Target, a DUF982 domain-containing protein from Phyllobacterium (possibly one domain of it): MRDIPFKEVTVMTRRSGVVKGITSVMGAAEFILREWPGNPSERLDLASIALVKAYDGEISPDIARTTFIEAAKEADIYIEAAKSASNRQA

Starting design, a 90-residue minibinder: MKIKLLDLKKSESLARVKFEYKGREFTALMLRDENGEPIPDLPILYPKGSPYVYIISSSDSDPRYWRIGADDLSEEDLEEIIRELVEIVQ

Backbone model:
């Protein structure tokens, strides 16, 4: 099965000071399912829906990326792209 | 089986299942363990066209347990769906 790449999104993990770069639709879905540090929310639901739709080809991966970023911002784990270059491994 | 399988795609860590249940189309994303076995905990379950998604934990200690939408599915329906998805993904 082929993953669907999108521009990297850097997020904080449950471990303080540890960040992760998310580069694909499947990577974002896996992060939500395994590691999401925040509470349930409407924005997380919207991100999950968008990832499903992007995987199915119903919407662009960039739309899914944007909704994932909004959920990450709500959970206060989003790291701005300009600043994240110094904090992440990729 | 109450689920009608429409499409199944698997990767090393994730399974995407498109199916019909009680006349509605759903997409599920399920984690797979290191042996490729589906993990029934915390699937993303999306009813097509819905403004929300279900994420269900089988663990009382997991803070990501989510309220199930009132208009579409009962907890009994969700348990039936998850059990059958585990059979399909194996």
């Amino acid at each position: 099965m082929r993953d669907i790449p999108f521009k990297e999104v850097t997020v904080m993990t449950r471990r303080s000071g540890v960040v992760k770069g998310i580069t694909s639709v499947m990577g974002a879905a896996e992060f939500i399912l395994r590691e999401w540090p925040g509470n349930p929310s409407e924005r997380l639901d919207l991100a999950s829906i968008a990832l499903v739709k992007a995987y199915d080809g119903e919407i662009s991966p960039d739309i899914a990326r944007t909704t994932f970023i909004e959920a990450a911002k709500e959970a206060d784990i989003y790291i701005e792209a300009a600043k994240s270059a110094s904090n992440r491994q990729a | 089986m109450k689920i009608k399988l429409l499409d199944l795609k698997k990767s090393e860590s994730l399974a995407r299942v498109k199916f019909e249940y009680k006349g509605r189309e759903f997409t599920a994303l399920m984690l797979r363990d290191e042996n490729g076995e589906p993990i029934p905990d915390l699937p993303i379950l999306y009813p097509k066209g819905s403004p929300y998604v279900y994420i269900i934990s089988s663990s009382d200690s997991d803070p990501r347990y989510w309220r199930i939408g009132a208009d579409d599915l009962s907890e009994e329906d969700l348990e039936e769906i998850i059990r059958e998805l585990v059979e399909i993904v194996q």

The site is mostly helical. It offers the target's nonpolar Met26, Leu33, Ile49 and Val52, along with Tyr55 and the charged Glu30, Arg34, Asp45 and Asp56. The binder faces it mainly with its strands, and every swap is in the binder. All structures and binding outcomes here are computed, not measured.

## Position 11

What does p.Ser11Glu do in a loop that only grazes target Met1 and Met26?

Result: The predicted effect is negative, and the mutant cannot be placed reliably on the target. The added charge may be unwelcome, but such faint contacts explain little.

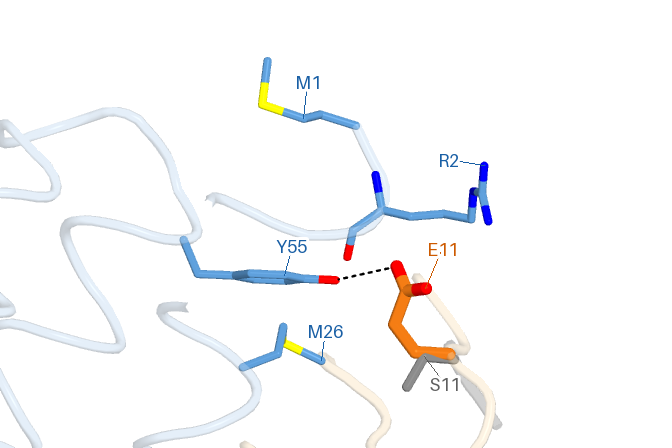
Close-up of p.Ser11Glu (old side chain gray, new orange) with target Met1, Arg2, Met26 and Tyr55 in blue. Throughout, dashed lines are the polar contacts of just the one model drawn; only those that persist from model to model count as bonds in the text.

## Positions 14 and 50

Binder Leu14, on strand 2, rests against target Met26, while loop residue Ser50 brushes target Ile49. How do p.Leu14Met and p.Ser50Ala fare together?

Result: A large predicted gain makes this the best design so far. The pose shifts, and Met14 reaches target Met26, Ala29 and Tyr55, while Ala50 stays peripheral. Binder Ser11 and the Val53 backbone gain hydrogen bonds to target Tyr55 and Asp45, respectively, though binder Ser13 loses one to target Glu30. Methionine's flexible reach may help, but neither swap is tested alone.

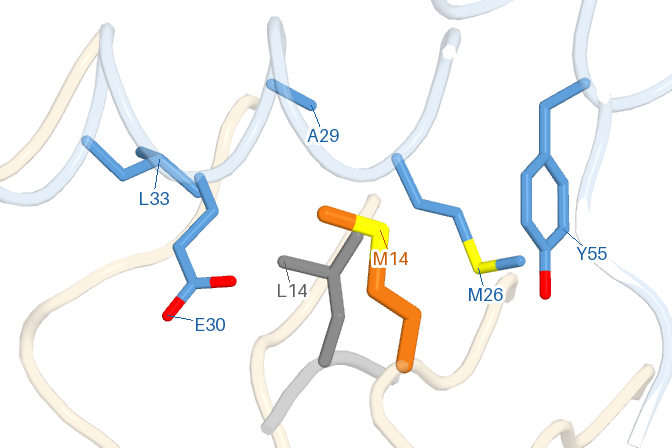
Close-up of p.Leu14Met with target Met26, Ala29, Glu30, Leu33 and Tyr55.

## Positions 46 and 53

On strand 4, binder Tyr46 covers target Ile49 and Val52. On strand 5, Val53 meets target Ser48 and Ile49 and bonds to Asp45 through its backbone. What follows from p.Tyr46Ser with p.Val53Ile?

Result: The calculation strongly disfavors the pair and finds no dependable pose. Removing the ring could uncover nonpolar surface, or isoleucine could crowd the helix.

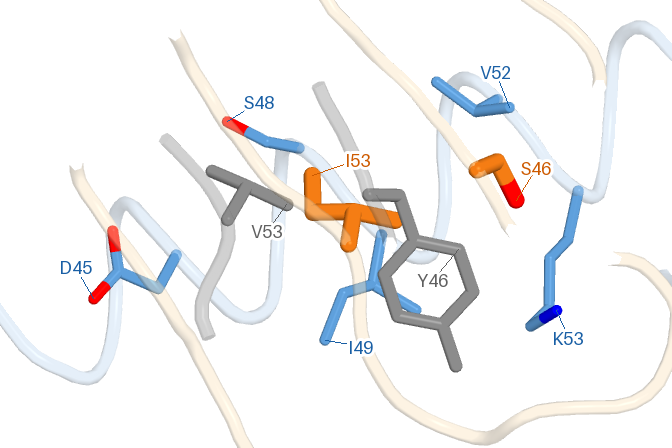
Close-up of p.Tyr46Ser and p.Val53Ile with target Asp45, Ser48, Ile49, Val52 and Lys53.

## Positions 14 and 63

Binder Met14 spans target Met26, Ala29 and Tyr55, and loop residue Pro63 lies against target Pro40. What about p.Met14Val with p.Pro63Asp?

Result: This mutant ranks lower. Val14 retains only target Met26, Asp63 hardly reaches target Pro40, and binder Asp62 loses its salt bridge to target Arg14. Reduced packing at either position could be responsible.

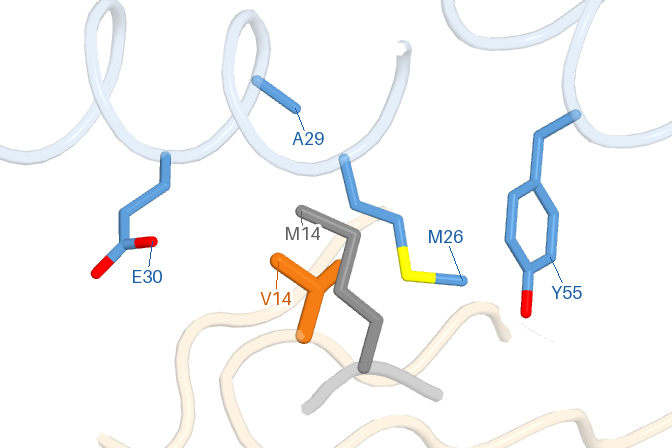
Close-up of p.Met14Val with target Met26, Ala29, Glu30 and Tyr55.

## Positions 13 and 56

Binder Ser13, in a loop, skims target Met26, as Ile56 on strand 5 does target Leu33. How do the bulkier p.Ser13Met and p.Ile56Tyr perform?

Result: They are expected to reduce affinity sharply, and no trustworthy pose emerges. Either might disturb the binder's own structure, but the contacts offer no explanation.

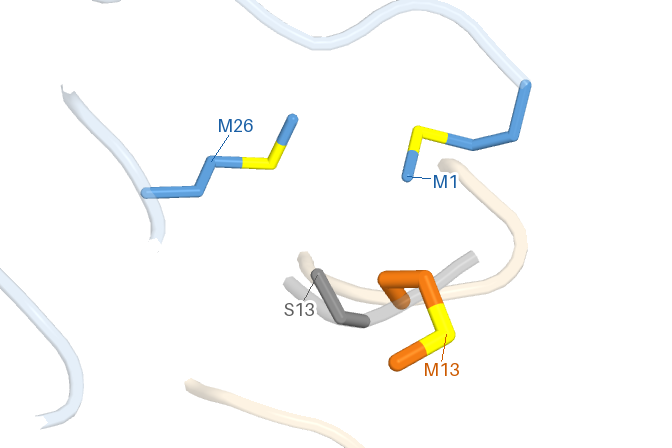
Close-up of p.Ser13Met, overlaid on the earlier pose, with target Met1 and Met26.

## Positions 52 and 67

In the binder's loops, Tyr52 lightly touches target Asp45 and Ile49, and Arg67 has no stable partner on the target. What happens with p.Tyr52Arg and p.Arg67Gln?

Result: The predicted loss is large, and the binding position is uncertain. An arginine near target Asp45 looks attractive on paper, but the pairing hides its individual effect.

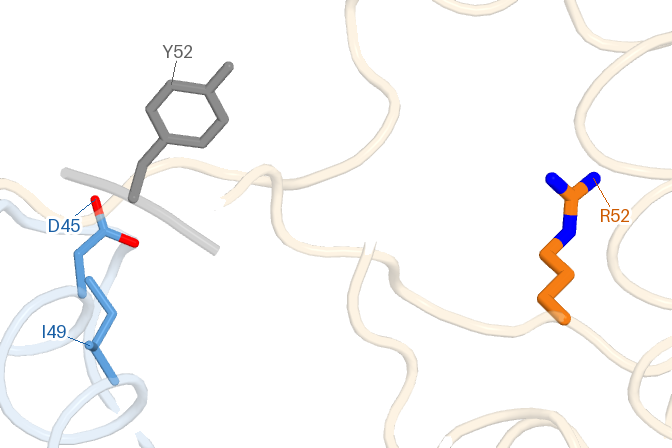
Close-up of p.Tyr52Arg, overlaid on the earlier pose, with target Asp45 and Ile49.

## Position 67

What does p.Arg67Lys do alone, keeping the charge of a residue with no lasting target contact?

Result: The mutant ranks far lower. Lys67 also lacks a steady partner. Elsewhere, binder Met14 trades target Tyr55 for Glu30, and the hydrogen bonds from binder Ser11 and Val53 disappear. Arginine may support the pose indirectly in a way that charge alone cannot.

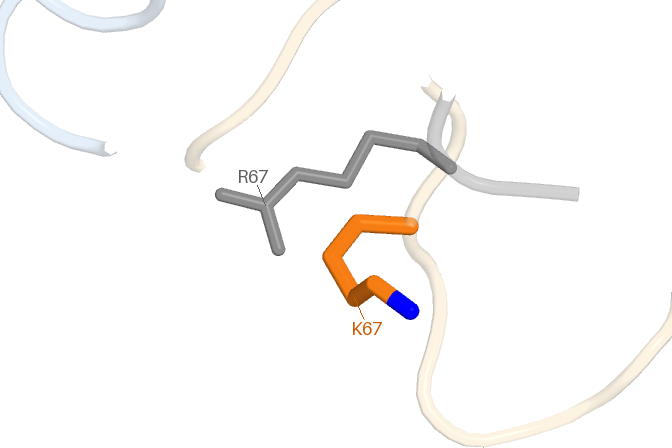
Close-up of p.Arg67Lys, with the old binder overlaid on the new pose and no target residue near enough to draw.

## Position 59

Binder Ser59 sits in a loop, just within reach of target Arg14. Does p.Ser59Gly matter?

Result: The predicted effect is neutral, and serine stays. Gly59 makes no consistent target contact, suggesting the side chain contributes little. The hydrogen bonds from binder Ser11 and Val53 vanish here too, so their absence alone probably does not explain the previous loss.

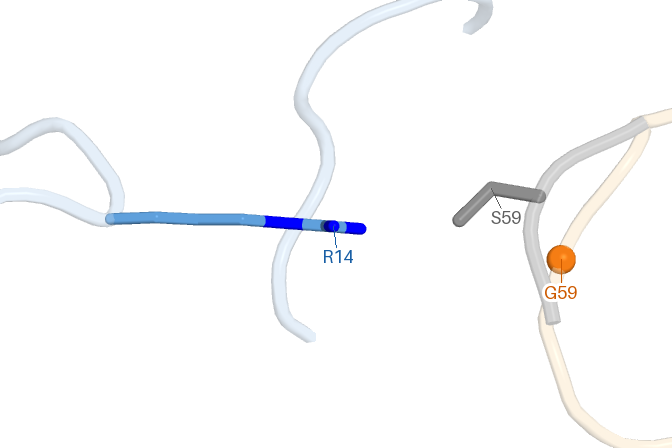
Close-up of p.Ser59Gly with target Arg14.

## Positions 27 and 62

Binder Thr27, on strand 3, leans on target Val52, and loop residue Asp62 forms a salt bridge with target Arg14. How does p.Thr27Glu with p.Asp62Gly compare?

Result: The predicted effect is strongly negative, with no convincing pose. Glutamate would bring negative charge near the target's nonpolar Val52 and acidic Asp56, while glycine removes the bridge and may loosen the loop.

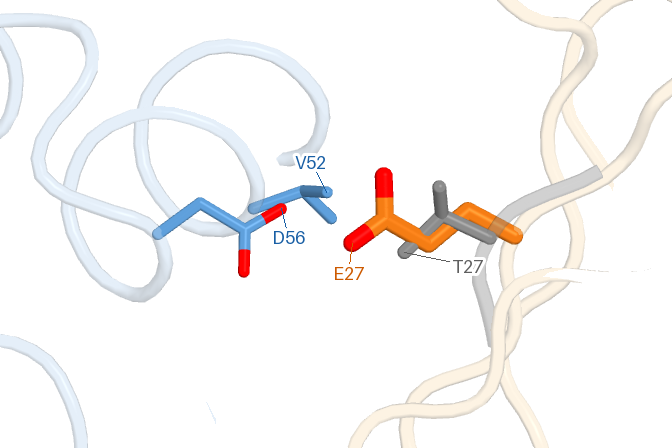
Close-up of p.Thr27Glu, overlaid on the earlier pose, with target Val52 and Asp56.

## Positions 46 and 67

Binder Tyr46 lies over target Ile49 and Val52, while Arg67 has no fixed target contact. What comes of p.Tyr46Arg with p.Arg67Leu?

Result: This pair is heavily disfavored by the calculation, which cannot settle on a pose. Charge may suit that nonpolar patch poorly, but replacing Arg67 could be enough, as the lysine mutant suggests.

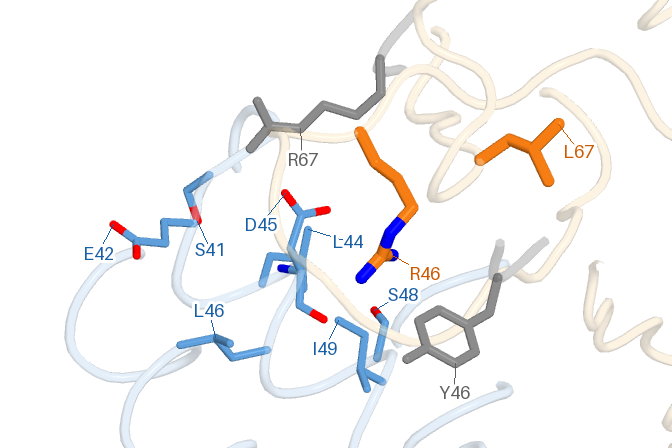
Close-up of p.Tyr46Arg and p.Arg67Leu, overlaid on the earlier pose, with nearby target residues including Asp45, Ser48 and Ile49.

## Positions 12 and 31

Binder loop residue Glu12 contacts target Met1, and Leu31 on strand 3 nestles against target Glu30, Leu33 and Arg34. What do p.Glu12Tyr and p.Leu31His do?

Result: A steep predicted loss follows, without a reliable pose. Polar histidine may fit target Leu33 less well than leucine does, though the tyrosine could also be responsible.

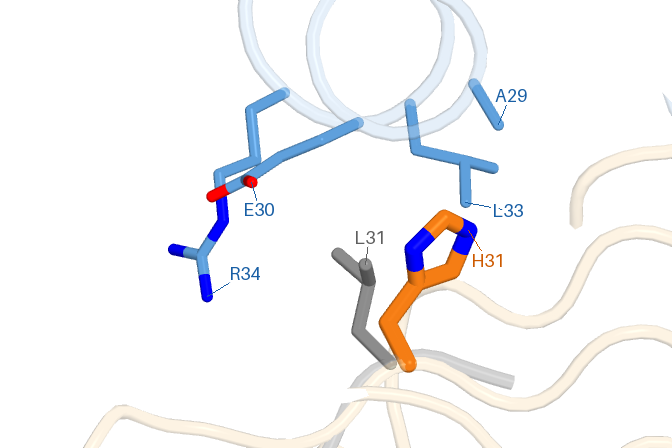
Close-up of p.Leu31His, overlaid on the earlier pose, with target Ala29, Glu30, Leu33 and Arg34.

## Position 14

How does p.Met14Lys fare where methionine touches target Met26, Ala29 and Tyr55?

Result: It is expected to reduce affinity greatly, and its placement is unresolved. Lysine is similarly long and flexible, so the likely problem is burying its charge against a mostly nonpolar patch.

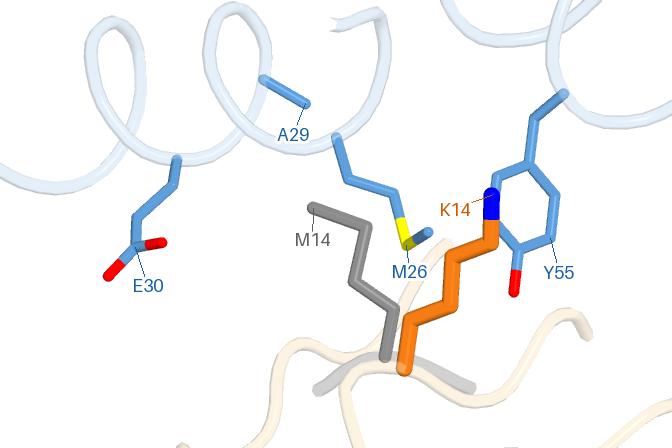
Close-up of p.Met14Lys, overlaid on the earlier pose, with target Met26, Ala29, Glu30 and Tyr55.

## Position 43

Binder Pro43, on strand 4, makes only glancing contact with target Leu33. What is the effect of p.Pro43Val?

Result: The swap is expected to enhance affinity greatly, and this becomes the best design so far. Val43 itself still only grazes target Leu33, but neighboring binder Leu42 now presses against it. Valine favors strands and restores a backbone NH, so it may reshape the strand for better packing. The gain comes despite losing the salt bridge from binder Asp62 to target Arg14.

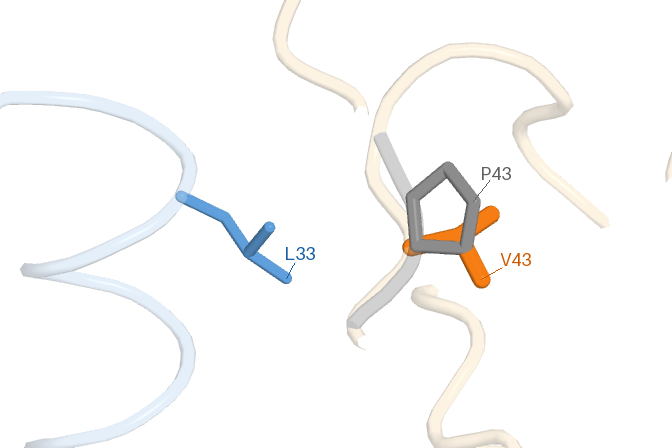
Close-up of p.Pro43Val with target Leu33.

## Position 53

Binder Val53 sits against target Ser48 and Ile49, its backbone hydrogen-bonded to target Asp45. How does p.Val53Trp change things?

Result: The mutant ranks much lower and has no credible pose. The indole is probably too large for a position so close to the target helix.

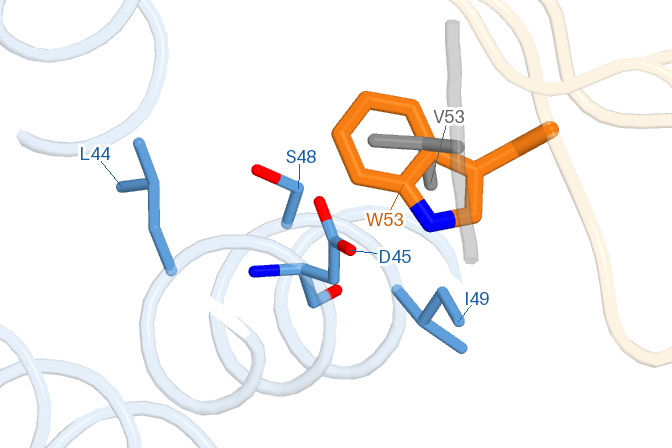
Close-up of p.Val53Trp with target Leu44, Asp45, Ser48 and Ile49.

## Position 46

Binder Tyr46 now touches target Ile49, Val52 and Lys53. What does p.Tyr46Trp offer?

Result: The ranking is about level, so tyrosine remains. Trp46 keeps target Ile49 and Lys53 but gives up Val52, suggesting that either aromatic ring covers enough of this surface.

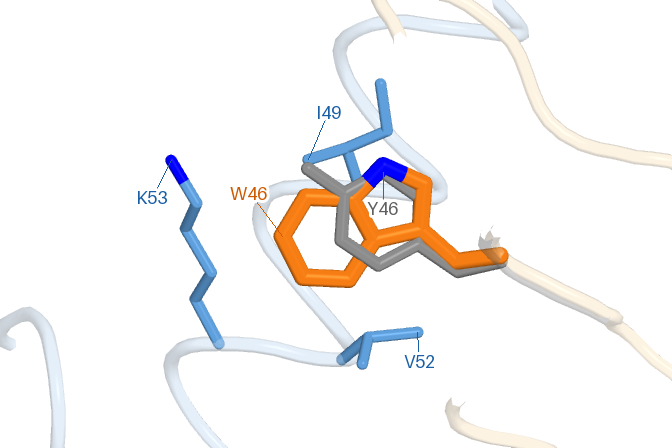
Close-up of p.Tyr46Trp with target Ile49, Val52 and Lys53.

## Position 66

Binder loop residue Trp66 rests on target Pro40 and Leu44. What happens with p.Trp66Ser?

Result: Predicted affinity is essentially unchanged, and tryptophan is retained. Ser66 contacts only target Pro40, so the ring's packing appears dispensable.

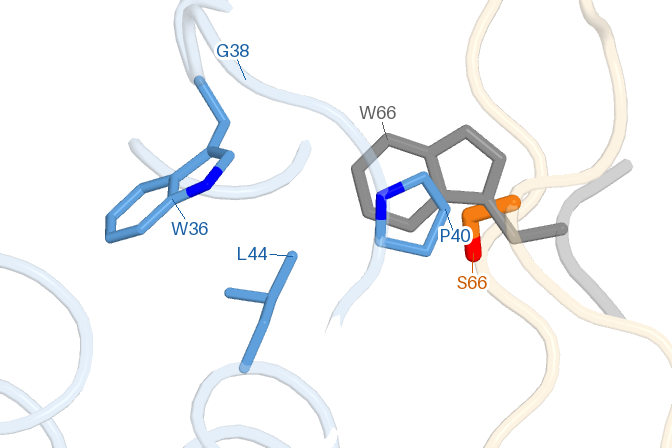
Close-up of p.Trp66Ser with target Trp36, Gly38, Pro40 and Leu44.

## The design and its target

The best design overall carries p.Leu14Met, p.Pro43Val and p.Ser50Ala. It ranks far above the start, with a confidently predicted interface.

Final sequence: MKIKLLDLKKSESMARVKFEYKGREFTALMLRDENGEPIPDLVILYPKGAPYVYIISSSDSDPRYWRIGADDLSEEDLEEIIRELVEIVQ

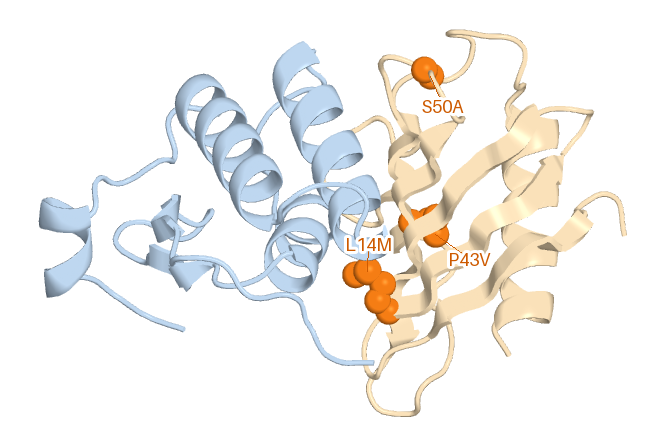
The final complex, with the target pale blue, the binder pale orange and side chains that differ from the start as orange spheres.

The predictions favor nonpolar strand residues laid across the target's helices. That means binder Met14 on target Met26, binder Leu31, Leu42 and Ile44 around target Leu33, and binder Thr27 and Leu29 on target Val52. Target Ile49 is best met by an aromatic ring at binder position 46 and a compact valine at 53, while valine is favored over proline at 43.

Charged partners complete the modelled interface. Binder Arg16 and Lys18, never varied, pair with target Asp56. Binder Arg67 forms a salt bridge with target Asp45 in the final model, and every mutant replacing it ranks far lower.

The calculations argue against glutamate at binder position 11, lysine at 14 or 67, and tryptophan at 53. Paired swaps suggest, less firmly, avoiding charged or more polar replacements at 27, 31 and 46. Binder positions 59 and 66 appear to tolerate smaller side chains.